Designing a minibinder against a bacterial pyridoxamine 5'-phosphate oxidase family protein

The site on this target, a bacterial protein of the pyridoxamine 5'-phosphate oxidase family, mixes nonpolar side chains with hydroxyl groups and charges of both signs. A binder has to displace water from this uneven surface and compensate for any hydrogen bonds it breaks in doing so. All structures and effects on binding given here are computed estimates, not measurements.

The target sequence, which may be one domain of the full protein: MTEPEQLRHAVQRAIAEGSFCTLATSSAENRPHVVGVLYVAVDGILYVGTTRQSTKARNIAQNRRVAVCIPVAQHPGLPPLCVQFQGTAEICSVQDPRLAALMQAGRLDAIIGHDALAEPGICFLRITPGRRVAAYGIGVPLDELMRDPIHASRSVVLA

The starting design, a minibinder of 63 residues: HRIRKIRLDFPDGFYFVYMSDGDGSSDDNEKLRKKLEALLFMAQFDDMPEQIELIEELLKEVK

The starting design has no reliably predicted position on the target. Each variant is made from the best design so far, called the parent, and is compared with it. Mutations always refer to the binder.

1. Carrying K5H+R7H, the binder is predicted to attach to the target less firmly. Both mutations lie in the first strand and replace long, positively charged side chains with shorter, mostly neutral histidines. Neither design can be placed on the target with confidence, so there are no contacts to explain the difference, and the two mutations cannot be judged separately. The starting design remains the parent.

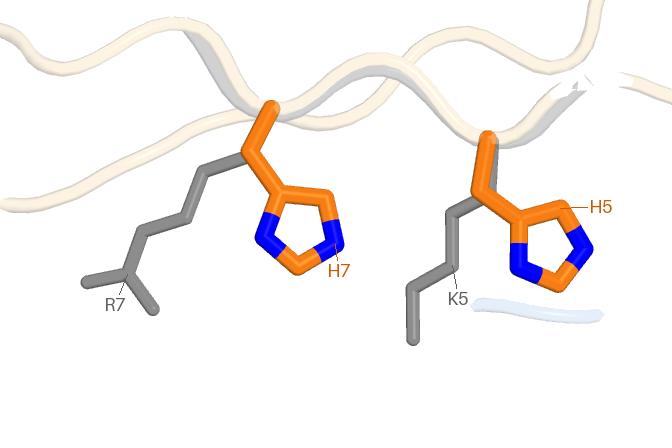
K5H+R7H, with the old binder laid onto the new pose, old side chains in gray and new ones in orange; target residues, blue in close-ups, are too distant to be drawn here. The close-ups each come from a single predicted structure, whose polar contacts are dashed; the text follows the consensus of the predictions, so the two can differ.

2. The modelled interaction made by the F41Q variant gains a great deal of strength over the parent. With glutamine at this position in the first helix, the binder takes up a defined position, in which Q41 rests against target F20. The parent offers no trustworthy contacts for comparison. One possibility is that a phenylalanine ring is too bulky here, whereas the slimmer glutamine can lie along the target's ring with its amide in water. F41Q is carried forward.

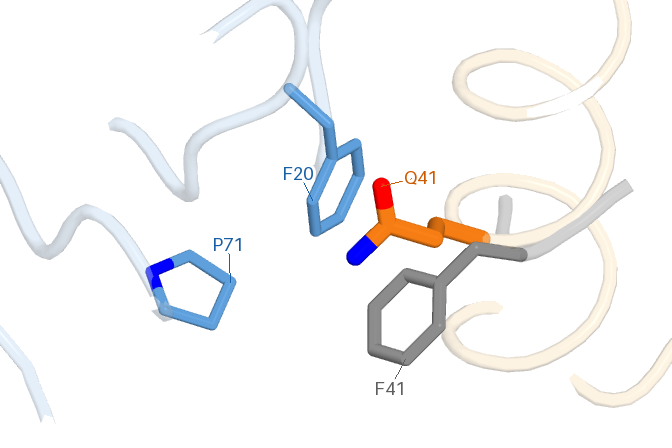
F41Q, with target F20 and P71.

3. The D12L variant is predicted to be a far worse binder than the parent. D12 sits in a binder loop against target H33, S54 and T55. It hydrogen bonds to the backbone of target T55 and K56 and to the T55 side chain, and it forms a salt bridge with K56, which its own backbone also bonds to. Leucine is similar in shape but has no charge or acceptor atoms in its side chain, and with it the binder can no longer be placed reliably. The aspartate probably acts as a polar anchor, and it stays.

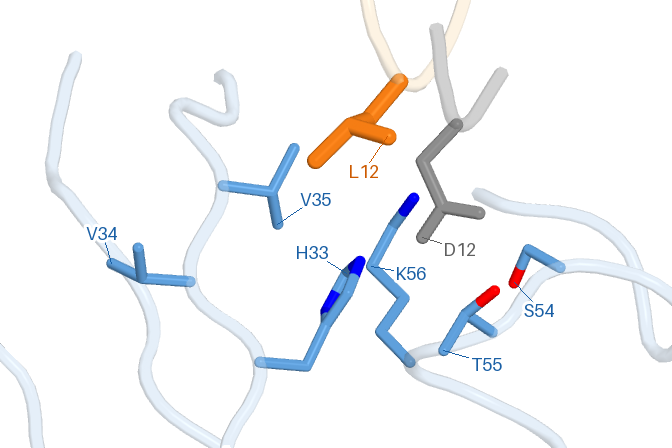
D12L, with target H33, V34, V35, S54, T55 and K56.

4. As a result of M42I, predicted affinity increases. In the first helix, methionine and isoleucine both touch target F20, G36, V37 and L38, a nonpolar patch. Elsewhere, binder K5 now meets target D115, binder Y18 hydrogen bonds to the D115 backbone, and binder A38 reaches target F20, while binder L39 loses touch with target L38. Removing the long, flexible methionine may let the whole binder settle more comfortably. M42I is carried forward.

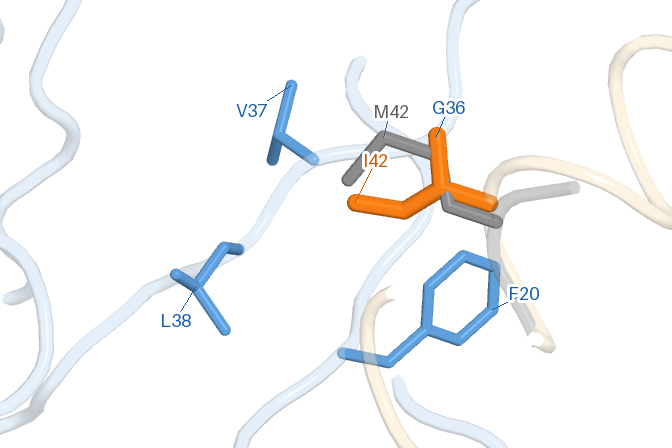
M42I, with target F20, G36, V37 and L38.

5. In the prediction, the Y18D variant looks like a worse binder than the parent. Y18, in the second strand, lies against target G113 and hydrogen bonds to the backbone of D115, whereas aspartate makes no lasting contact. It is probably too short, and its charge may be unwelcome near an acidic residue. Binder R7 gains a salt bridge to target E119, and binder F16 gains packing against D115 as K5 loses it, but these shifts apparently do not compensate. Y18 stays.

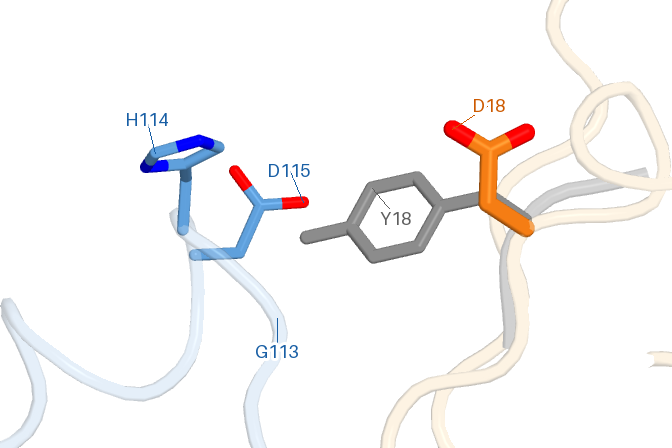
Y18D, with target G113, H114 and D115.

6. Carrying Q41T, the binder is expected to attach much less firmly. Threonine still touches target F20, as glutamine does, and binder L39 even regains target L38, so the contacts do not explain the loss. Threonine is shorter, branches close to the backbone and is generally less suited to a helix, any of which could matter. Taken with variant 2, this suggests that being polar and smaller than phenylalanine is not enough at position 41. Q41 stays.

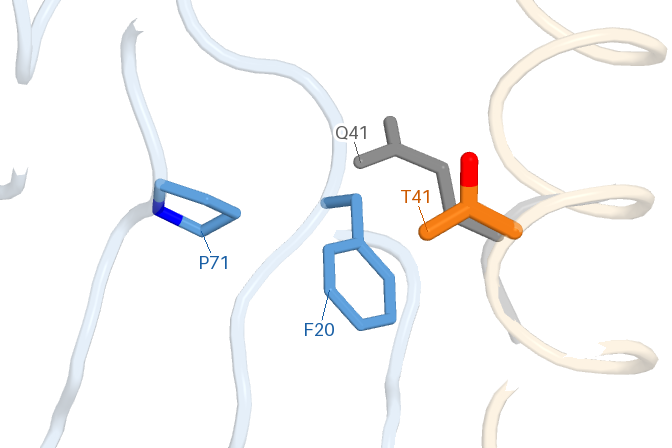
Q41T, with target F20 and P71.

7. The computed interaction made by the R7E+D12N variant is far weaker than the parent's. In the parent, R7 in the first strand only grazes target E119, while loop residue D12 holds its network around target T55 and K56. The variant has no dependable placement. Asparagine cannot form the salt bridge to K56, and glutamate at position 7 could repel E119. Variant 3 makes the loss of D12 a plausible cause, but neither mutation is tested alone. Both are dropped.

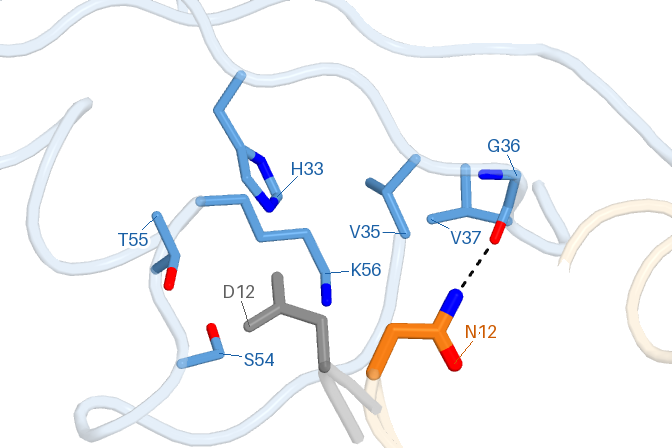
D12N, with target H33, V35, G36, V37, S54, T55 and K56.

8. The K5R variant is predicted to be about as good a binder as the parent. Lysine at this first-strand position packs against target D115 and forms a salt bridge with it. Arginine keeps the salt bridge but not the packing, which suggests that either positive side chain can serve opposite this aspartate. With no gain from the exchange, the parent keeps K5.

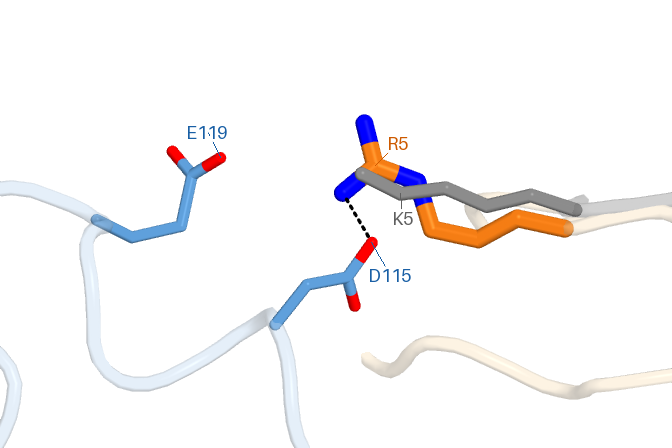
K5R, with target D115 and E119.

9. As a result of F14I, modelled affinity falls sharply. F14, in the second strand, lies against target T51 and E119, and isoleucine keeps no steady hold on the target. The effect extends to nearby binder D12, which loses its packing against target H33 and T55 and its hydrogen bond to the T55 side chain. The flat, longer ring may therefore both cover its own patch and help position the neighbouring loop. F14 stays.

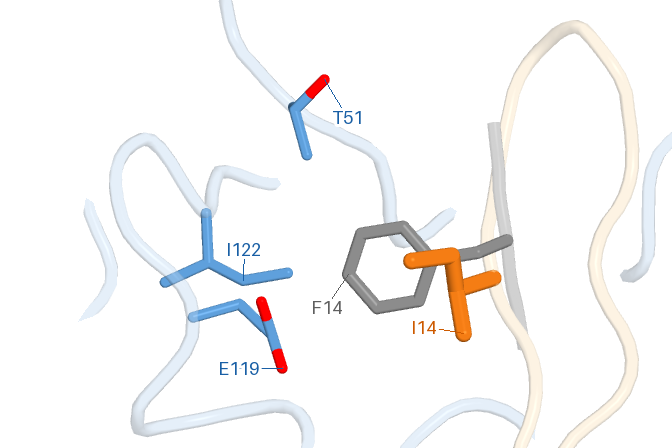
F14I, with target T51, E119 and I122.

10. As computed, the F45R variant looks like a much worse binder than the parent. From the first helix, F45 covers target T22, V34, V35 and G36, an uncharged and largely nonpolar stretch of strand surface. Arginine gives up these contacts and touches only target F20, although binder L39 regains target L38. A broad aromatic ring probably suits this surface, which offers no opposite charge to repay an arginine for leaving water. F45 stays.

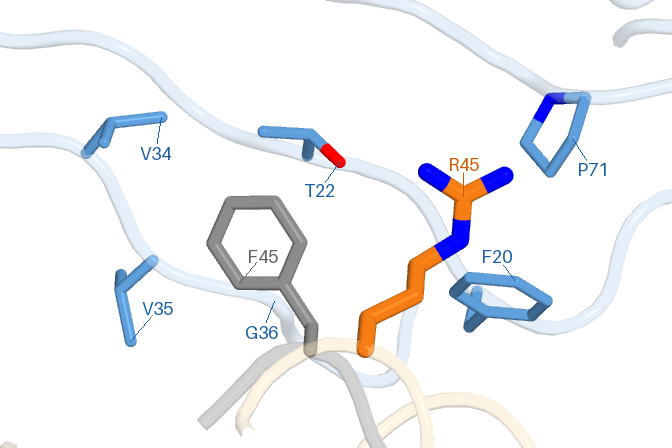
F45R, with target F20, T22, V34, V35, G36 and P71.

11. Carrying K34E, the binder is predicted to hold the target less firmly. K34, in the first helix, hydrogen bonds to the backbone of target E17 and touches S19, while glutamate makes no persistent contact. A carboxylate cannot donate a hydrogen bond to a backbone carbonyl and may also be repelled by the E17 side chain. A salt bridge from binder R7 to target E119 and contact between binder L39 and target L38 appear, but do not seem to cover the loss. K34 stays.

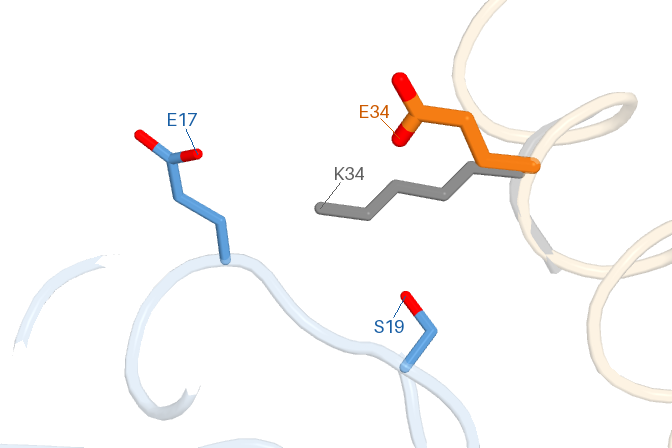
K34E, with target E17 and S19.

12. The modelled interaction made by the I42A variant roughly keeps the strength of the parent. Alanine retains contact with target F20 but no longer reaches G36, V37 or L38. Its neighbours in the binder helix, A38 and L39, now meet target L38, which may make up the difference. Since alanine matches isoleucine and isoleucine improves on methionine, a comfortable fit seems to count for more here than side-chain size. The parent keeps I42.

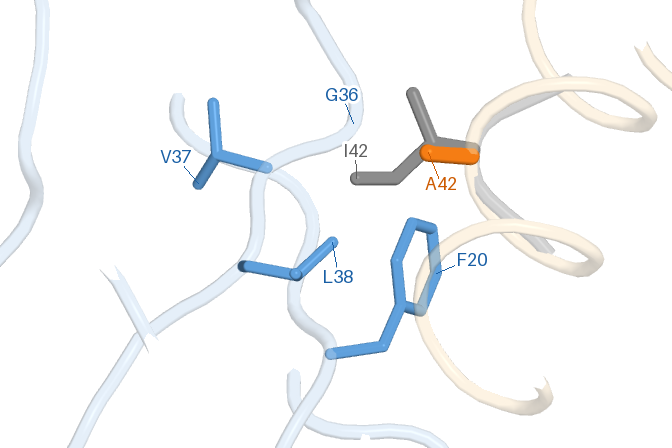
I42A, with target F20, G36, V37 and L38.

13. The D46H variant is predicted to be a better binder than the parent. Aspartate at this position in the first helix hardly reaches target V35. Histidine rests against V35 and hydrogen bonds to the backbone of target G36, and binder L39 regains target L38. The likely advantage is that a mostly neutral ring can cover a valine while also offering a polar group to the backbone beside it. D46H is carried forward.

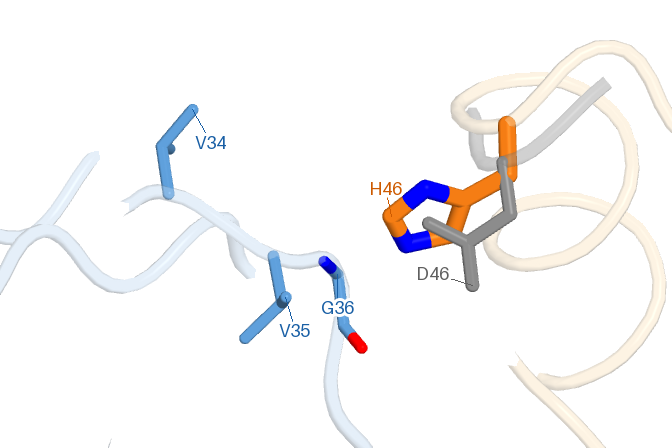
D46H, with target V34, V35 and G36.

14. As a result of G13N+E56R, computed affinity increases. G13, in the second strand, has no stable contact, whereas asparagine hydrogen bonds to the backbone of target G49 and both touches and hydrogen bonds to T50. Position 56, in the second helix, makes no steady contact with either side chain. Binder F16 loses contact with target E119, and binder K34 with target S19. The new bonds make G13N the easier explanation, but E56R could act through overall charge or helix stability, and no variant separates them. Both are carried forward.

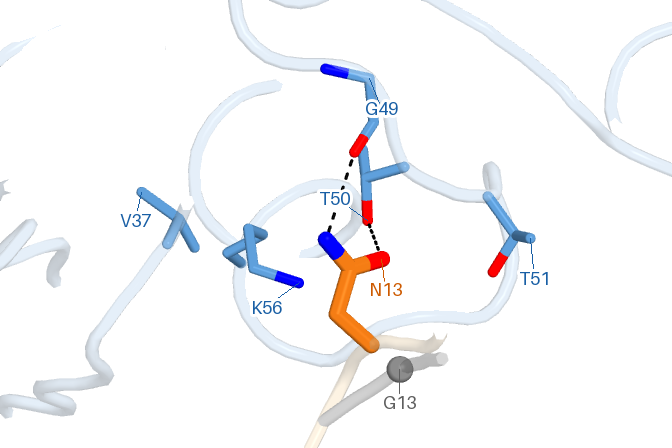
G13N, with target V37, G49, T50, T51 and K56.

15. In the prediction, the L39Y variant looks like a far worse binder than the parent. Leucine and tyrosine at this first-helix position both touch target L38. Binder K35 loses its own contact with L38, and binder F16 regains target E119. These small shifts do not account for so large a drop, though the bigger, hydroxyl-bearing ring may crowd the helix where it meets the target. L39 stays.

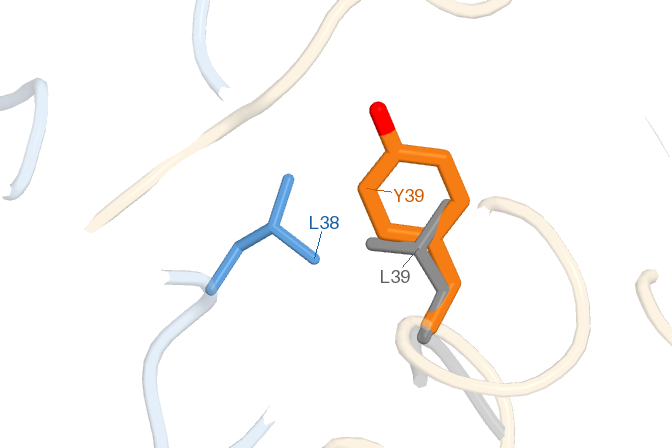
L39Y, with target L38.

16. Carrying K5R+Y15M, the binder is expected to attach less firmly. In the first strand, arginine preserves both the packing and the salt bridge with target D115. In the second, methionine still touches target L38 and reaches I111, but lacks the hydrogen bond that tyrosine makes to the L38 backbone. Binder N13 also loses its hydrogen bond to target T50, and binder L39 its contact with L38. K5R alone makes little difference in variant 8, so the missing tyrosine hydroxyl is the likelier cause, although that comparison uses an earlier parent. Neither mutation is kept.

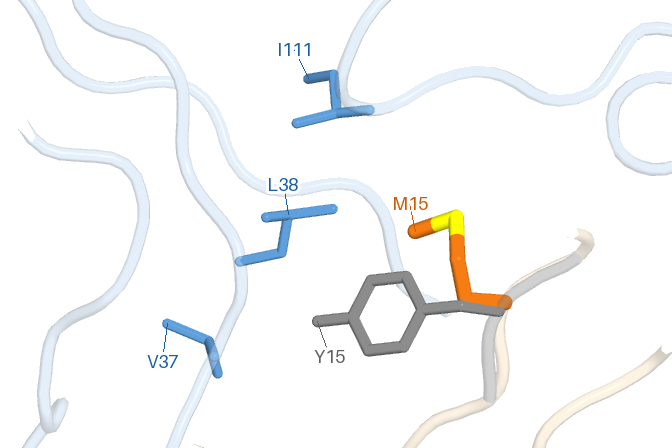
Y15M, with target V37, L38 and I111.

The best design overall is variant 14, which carries G13N+F41Q+M42I+D46H+E56R. It is predicted to bind far better than the starting design, and its interface is modelled with confidence.

Its sequence: HRIRKIRLDFPDNFYFVYMSDGDGSSDDNEKLRKKLEALLQIAQFHDMPEQIELIRELLKEVK

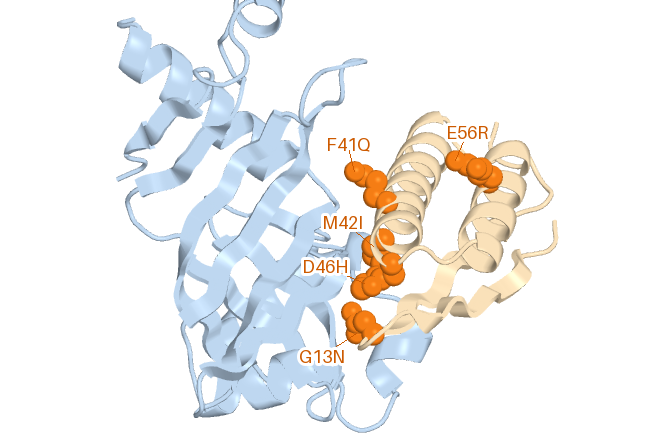
The whole final complex, with the target in pale blue, the binder in pale orange and the side chains that differ from the start as orange spheres.

The predictions favor a binder that covers the target's nonpolar strand surface with a helix. They favor an aromatic ring at binder position 45, over target T22, V35 and G36, and a histidine at 46 that both touches V35 and bonds to the G36 backbone. Glutamine at 41, against target F20, is strongly preferred to phenylalanine or threonine. Position 42 takes a compact nonpolar residue, either isoleucine or alanine, and position 39 prefers leucine to tyrosine beside target L38.

Around that patch, the predictions favor polar side chains that reach the target's backbone: aspartate at binder position 12 for target T55 and K56, lysine at 34 for E17, and probably tyrosine at 15 for L38 and asparagine at 13 for G49, though these two positions are tested only in paired mutations. Phenylalanine at 14 covers target T51 and E119 and appears to support the aspartate anchor. Lysine or arginine at 5 pairs with target D115. Tyrosine is preferred to aspartate at 18, although it is not among the steady contacts of the final interface.

The changes to avoid, on these predictions, are removing the carboxylate at 12, replacing the ring at 14 with isoleucine or the ring at 45 with arginine, putting a bulky aromatic at 39 or 41, and placing acidic residues at 18 or 34, close to the target's own negative charges.